Scientist: The target is the thiosulfate oxidation carrier protein SoxY from Methylomonas: MQRRNFIRHLISLTLIPPFLQPRLAHAAWPSEHFAGGDFASRFEQLFGGQTIIDSPEINITLPDIAENGAVVPITIDSELERIERLYIWVEKNPTPLAAEFELSPEIAVFLTARIKMAESCNVVVIARQGQRLLRNQQWVKVMQGGCGTG

The starting nanobody, numbered sequentially along its chain, is: QVQLQESGGGLVQAGGSLRLSCAASGRTISTYHMGWFRKAPGKEREFVAAIIVEGDSTYYADSVKGRFAFSRDNAKNTVYLQMNSLKPEDTAVYYCVAVDSDGVFLRSANLDGYWGQGTQVTVSS

Structure prediction before any mutation:
Amino acid sequence: MQRRNFIRHLISLTLIPPFLQPRLAHAAWPSEHFAGGDFASRFEQLFGGQTIIDSPEINITLPDIAENGAVVPITIDSELERIERLYIWVEKNPTPLAAEFELSPEIAVFLTARIKMAESCNVVVIARQGQRLLRNQQWVKVMQGGCGTG
Amino acid sequence: QVQLQESGGGLVQAGGSLRLSCAASGRTISTYHMGWFRKAPGKEREFVAAIIVEGDSTYYADSVKGRFAFSRDNAKNTVYLQMNSLKPEDTAVYYCVAVDSDGVFLRSANLDGYWGQGTQVTVSS
Repeated sequence: MQRRNFIRHLISLTLIPPFLQPRLAHAAWPSEHFAGGDFASRFEQLFGGQTIIDSPEINITLPDIAENGAVVPITIDSELERIERLYIWVEKNPTPLAAEFELSPEIAVFLTARIKMAESCNVVVIARQGQRLLRNQQWVKVMQGGCGTG
Repeated sequence: QVQLQESGGGLVQAGGSLRLSCAASGRTISTYHMGWFRKAPGKEREFVAAIIVEGDSTYYADSVKGRFAFSRDNAKNTVYLQMNSLKPEDTAVYYCVAVDSDGVFLRSANLDGYWGQGTQVTVSS
């Protein structure tokens, strides 16, 4: 029994030059995944050229209204098999990638986390299944923003 | 820091029922996701059930869904796993785990949390 799934919180390490690594999950997560910027640009940088399939089988549980955007609970569960990685994006955050998780593909998806949301927007979940990317999303109304205001 | 103590394990015939308890001390569990995992001889520890802080929503491994029920009693600082229609395959040491609501709960055998010492459940044919 060894080291496990590696969890990264949102951290801005914009000073670290990108040295790679797309194929090896991890050890040193490329800081550019969590760079600030526009959601569409960051999303394209990470997933560009890859086919993304909408999947309602990714169950996202979020409050309809988040009273405090600094601490928004999210639960993700799925019966989908062979999920290797999960990405949680918040469309309107100054750093749109909120979290990235390396998962064991032989275990069914179930995770809980807390994310920050600067304002009302979609939370977009991407799951990597081998060569495929699967997506689901949910709109959340945020009463008090919790990201970037800090 | 939270400390967990499981109880309620034992020997039961197939088809029978047991109720496991996990009593917490040190902190109230109202702000913790709680889980049950089990380890059978020769197997890795596996996820059984979770009860999360949000609405006390429950999640179960497919092998126990419909037979096990997870509940939380904040007044007693205790969670319960009601196990019905027990099968020999349910024989294992059952472990309770607590993860702070700000932490990440995963189905991983090595979930980062506060673990109890375990209670043996043996289901005979």

Colleague: All structures and changes in binding here are computed, not measured.

Scientist: What does Ser101→Pro do in the binder's CDR3?

Colleague: It is predicted to be deleterious. Serine makes a backbone hydrogen bond with target Arg114, whereas proline only rests against that residue, and the pose moves. Losing the bond may be the cost. The starting design remains the reference, our best so far.

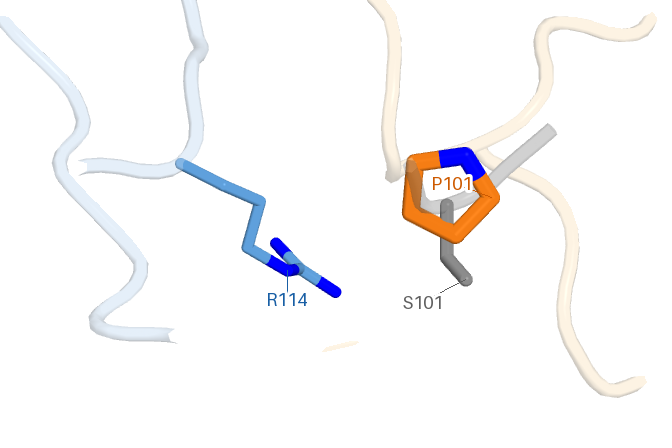
Ser101→Pro beside target Arg114, with the old binder laid onto the new pose, the old side chain gray, the new one orange and the target blue. Dashes in these pictures mark polar contacts in a single prediction; the text counts only contacts that most of the models share.

Scientist: And Ala50→Pro, in CDR2?

Colleague: Predicted affinity falls sharply. Alanine sits against target Phe110, but the proline variant cannot be placed reliably on the target. Proline may distort the backbone beneath that contact.

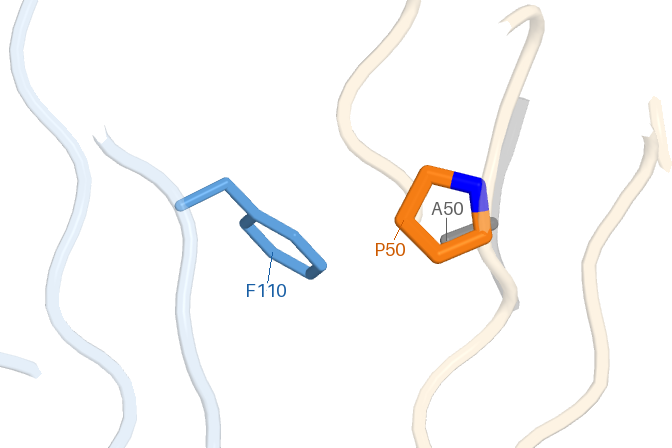
Ala50→Pro near target Phe110, with the variant laid onto the reference pose.

Scientist: What about Ala50→Gly?

Colleague: That is also expected to be a much weaker binder, with no trustworthy pose. Glycine removes the methyl group touching target Phe110 and loosens the backbone. Both swaps suggest this spot needs a small side chain on an ordinary backbone.

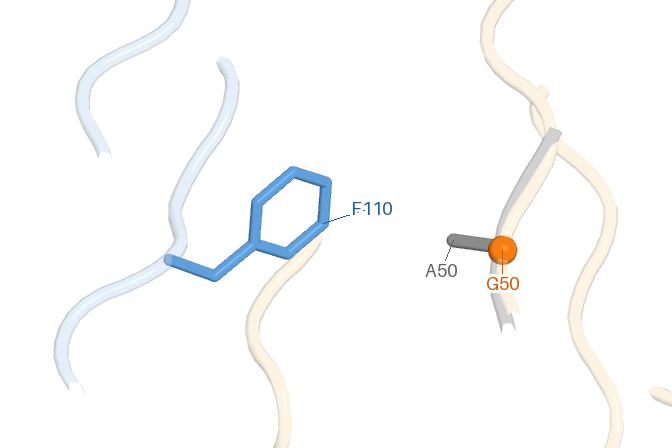
Ala50→Gly near target Phe110, with the variant laid onto the reference pose.

Scientist: How does Phe105→Asp fare in CDR3?

Colleague: It is predicted to be strongly deleterious. Phenylalanine lies against target Phe110 and Thr112 and hydrogen-bonds to Thr112 through its backbone. The aspartate variant's placement is uncertain, but a charged group is plausibly a poor substitute for a ring against a nonpolar surface.

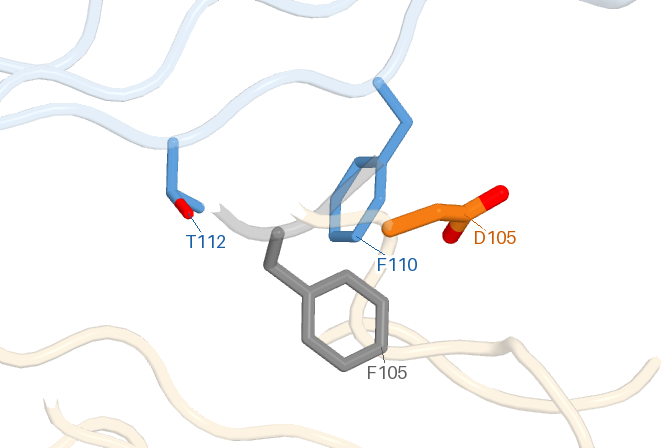
Phe105→Asp with target Phe110 and Thr112.

Scientist: What happens with Ile52→Pro in CDR2?

Colleague: It is expected to reduce affinity greatly. Isoleucine only grazes target Thr75, Phe110 and Thr112, yet no dependable pose emerges with proline. Such light contact hardly explains the drop, so the residue may also shape the loop.

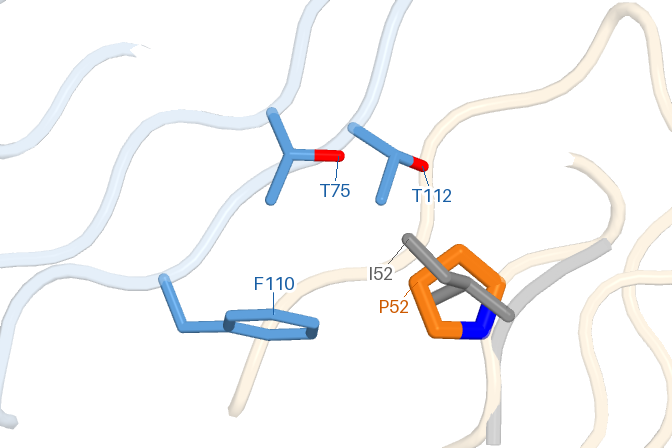
Ile52→Pro near target Thr75, Phe110 and Thr112, with the variant laid onto the reference pose.

Scientist: And Ile52→Gln?

Colleague: Predicted affinity again drops steeply, and the pose is unresolved. Glutamine is easy on the backbone, so proline's rigidity cannot be the whole story. Isoleucine's branched, nonpolar shape may matter beside target Phe110.

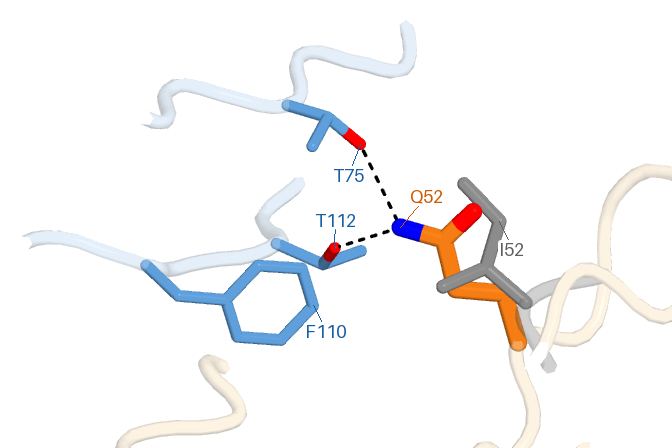
Ile52→Gln with target Thr75, Phe110 and Thr112.

Scientist: What comes of Arg107→Tyr in CDR3?

Colleague: A far weaker binder is expected. Arginine lies along target Ile107, Ala108 and Phe110, and tyrosine keeps the latter two but loses Ile107. The binder also moves, costing its Tyr59 the contact with target Asp77 and its Phe105 a hydrogen bond to target Thr112. A long, flexible chain seems to fit better than a rigid ring.

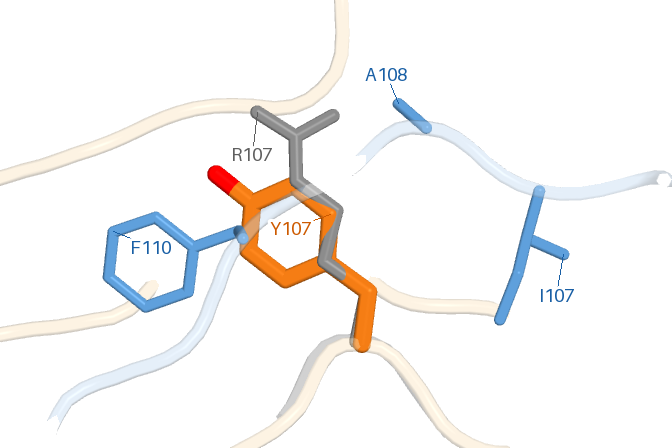
Arg107→Tyr with target Ile107, Ala108 and Phe110.

Scientist: What about its neighbor, Leu106→Met?

Colleague: That swap is predicted to be beneficial. Both side chains press against target Leu111, though the pose adjusts. The contacts don't reveal the reason, but unbranched methionine may settle more easily onto this nonpolar patch. The Met106 design becomes the reference.

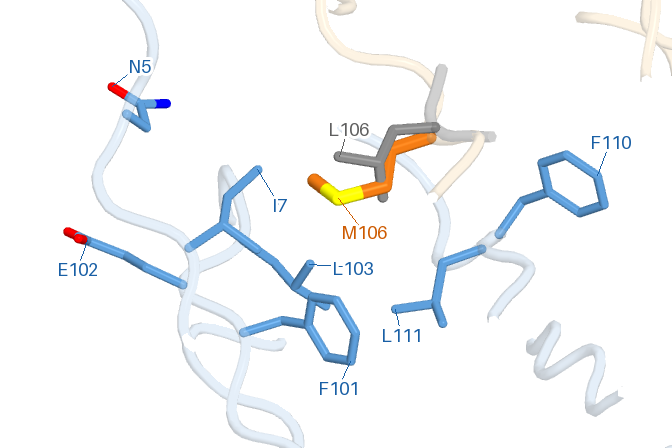
Leu106→Met with surrounding target residues, including Phe101, Leu103, Phe110 and Leu111.

Scientist: The binder has its own Leu111, in CDR3. What does Leu111→Asn do?

Colleague: It is expected to reduce affinity substantially, although neither residue holds a steady contact with the target. Binder Arg107 gains a backbone hydrogen bond with target Phe110, while binder His33 and Ile52 lose their packing on target Thr112 and Thr75, respectively. The effect looks indirect, perhaps because leucine supports the fold of CDR3.

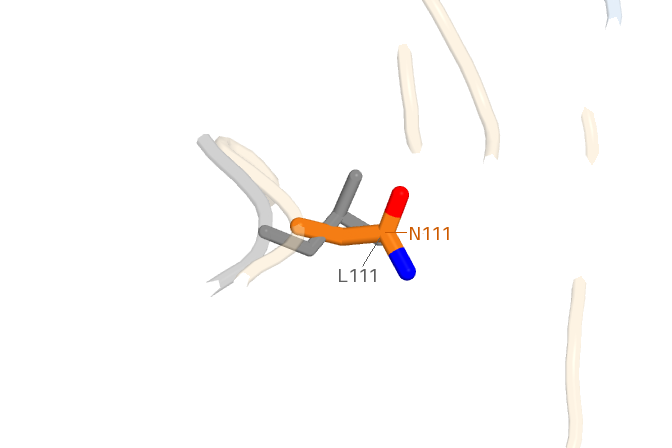
Binder Leu111→Asn, with no target residue close enough to be drawn.

Scientist: How does Phe105→Asp behave with Met106 in place?

Colleague: It is still predicted to be highly deleterious. In this reference, phenylalanine packs against target Phe110 and pairs backbones with target Thr112. Aspartate again leaves the placement in doubt, so methionine next door does not appear to compensate for the missing ring.

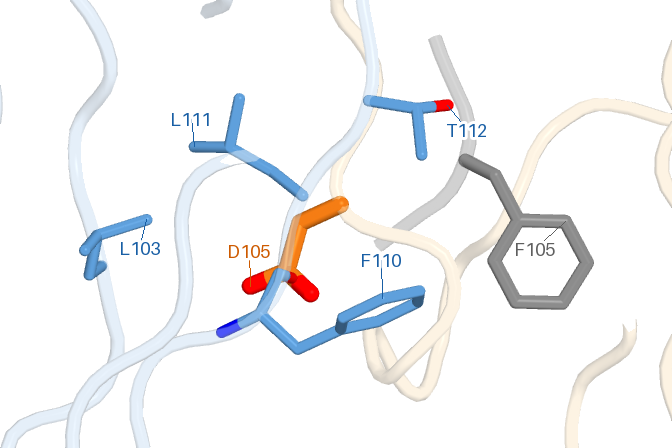
Phe105→Asp near target Leu103, Phe110, Leu111 and Thr112, with the variant laid onto the reference pose.

Scientist: And His33→Asn, in CDR1?

Colleague: That is predicted to be neutral. Histidine rests on target Thr112, which the smaller asparagine only brushes. As the pose shifts, binder Lys65 forms a salt bridge with target Glu79, and binder Ile52 loses its packing on target Thr75. These changes may offset each other, and the reference keeps histidine.

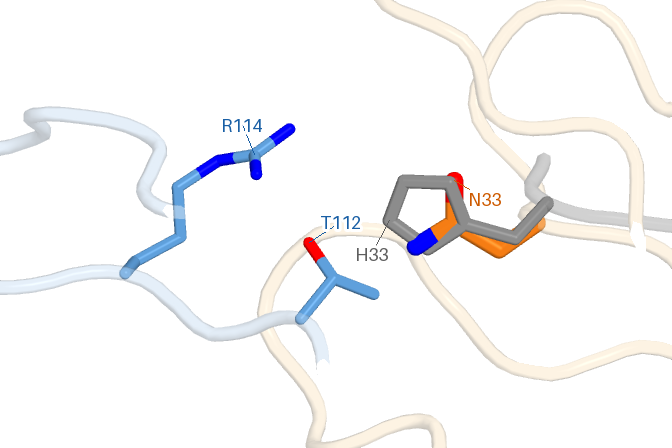
His33→Asn with target Thr112 and Arg114.

Scientist: Back in CDR2, what does Ile52→Trp give?

Colleague: It is expected to be a much weaker binder. Isoleucine sits against target Thr75 in the current reference, while the tryptophan variant has no reliable placement. Tryptophan is largely nonpolar too, so that property alone seems insufficient. Its double ring may be too large for the space.

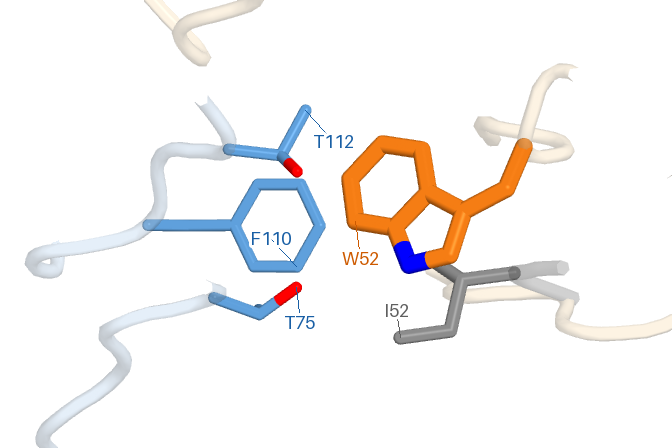
Ile52→Trp with target Thr75, Phe110 and Thr112.

Scientist: What about the binder's Asp112→Gln, in CDR3?

Colleague: Predicted affinity is essentially unchanged. Neither side chain stays in touch with the target, and the negative charge seems dispensable. The salt bridge from binder Lys65 to target Glu79 appears here too, without a clear benefit, and the swap is not carried forward.

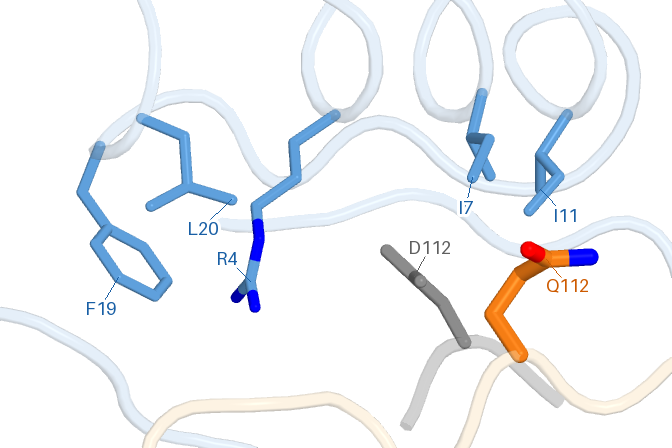
Binder Asp112→Gln with target Arg4, Ile7, Ile11, Phe19 and Leu20.

Scientist: And the binder's Leu111→Trp?

Colleague: That is predicted to be strongly deleterious. Leucine has no lasting target contact, whereas tryptophan reaches target His9. The pose shifts, and binder Arg107 again gains a backbone hydrogen bond with target Phe110. The added contacts don't explain the loss. Since both a polar and a bulky replacement fare badly, leucine may be the right size and character to brace the loop.

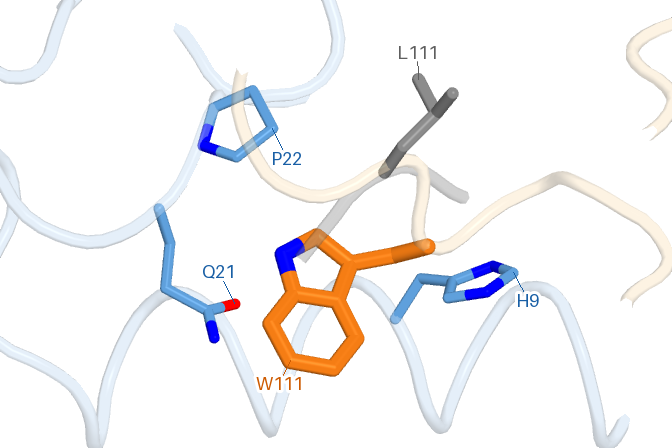
Binder Leu111→Trp with target His9, Gln21 and Pro22, with the old binder laid onto the new pose.

Scientist: How does Phe105→Val turn out?

Colleague: Predicted affinity falls a long way. Phenylalanine's packing on target Phe110 and backbone pairing with Thr112 give way to glancing contacts with target Phe101, Leu103, Phe110 and Leu111. In the shifted pose, binder Phe47 and Ile52 meet target Phe110, and binder Asp102 hydrogen-bonds to the backbone of target Arg114. However, binder Ile52 leaves target Thr75, and binder Glu54 and Ser101 lose their salt bridge and hydrogen bond to Arg114. Valine is uncharged, so together with aspartate it suggests that the large ring itself holds this loop in position.

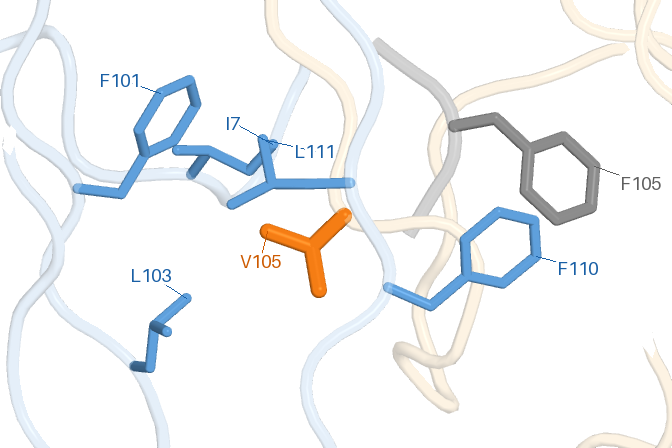
Phe105→Val with target Ile7, Phe101, Leu103, Phe110 and Leu111, with the old binder laid onto the new pose.

Scientist: What happens with Ile52→Tyr?

Colleague: It is expected to reduce affinity severely. Isoleucine touches target Thr75, but with tyrosine the binder's position is too uncertain to assign contacts. Proline, glutamine and both aromatic swaps all behave this way, which points to a snug site suited to a compact, branched hydrocarbon chain.

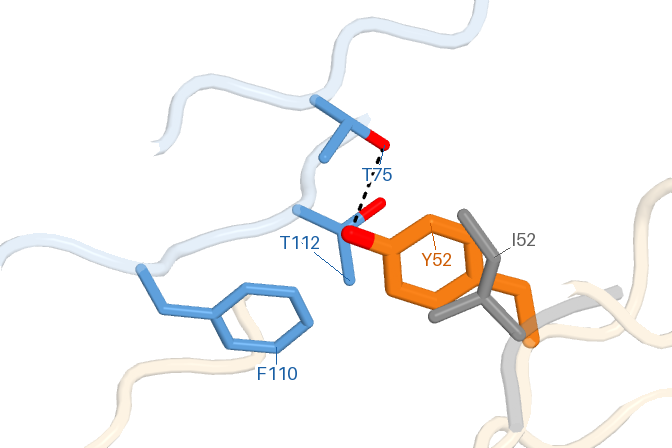
Ile52→Tyr with target Thr75, Phe110 and Thr112.

Scientist: And Tyr59→Trp, also in CDR2?

Colleague: That is expected to enhance affinity. Tryptophan lies across the same target residues as tyrosine, namely Thr75, Asp77 and Phe110, while binder Ile52 trades its packing on Thr75 for Phe110. The broader ring may cover this stretch of strand more fully. The swap joins the reference.

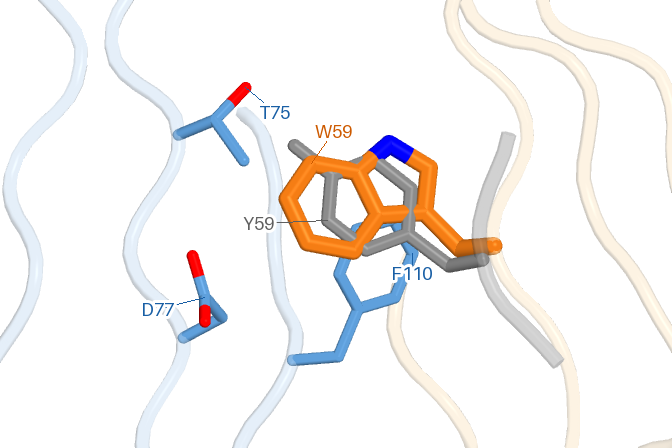
Tyr59→Trp with target Thr75, Asp77 and Phe110.

Scientist: Which design comes out best overall?

Colleague: The one carrying Leu106→Met + Tyr59→Trp. It is expected to be a far stronger binder than the start, and its interface is modelled with confidence. Its sequence is: QVQLQESGGGLVQAGGSLRLSCAASGRTISTYHMGWFRKAPGKEREFVAAIIVEGDSTWYADSVKGRFAFSRDNAKNTVYLQMNSLKPEDTAVYYCVAVDSDGVFMRSANLDGYWGQGTQVTVSS

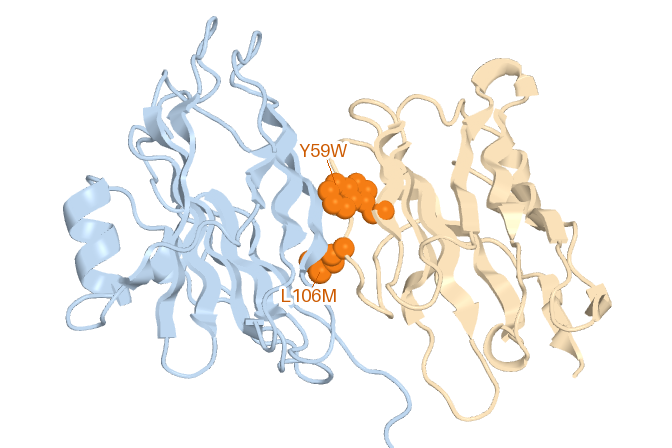
The whole final complex, with the target pale blue, the binder pale orange and the side chains that differ from the start as orange spheres.

Scientist: So what does this target want from a binder?

Colleague: The predictions favor close, mostly nonpolar packing around target Phe110, which binder Ala50, Ile52, Trp59, Phe105 and Arg107 all touch. They favor a small alanine at 50, a branched isoleucine at 52, a broad ring at 59, phenylalanine at 105 and a long, flexible chain at 107. Beside these, a pliable methionine at 106 suits target Leu111, and binder Val104 rests on target Phe101.

Polar links accompany that packing. Binder Phe105 pairs backbones with target Thr112, and binder Glu54 and Ser101 hold target Arg114, though Glu54 is never swapped here. Binder positions 33 and 112 each tolerate the one polar swap tried.

The predictions argue against proline at binder positions 50, 52 and 101, glycine at 50, glutamine or aromatic rings at 52, small or charged residues at 105, and tyrosine at 107. They also favor leaving the binder's Leu111 alone, even though it makes no steady contact with the target.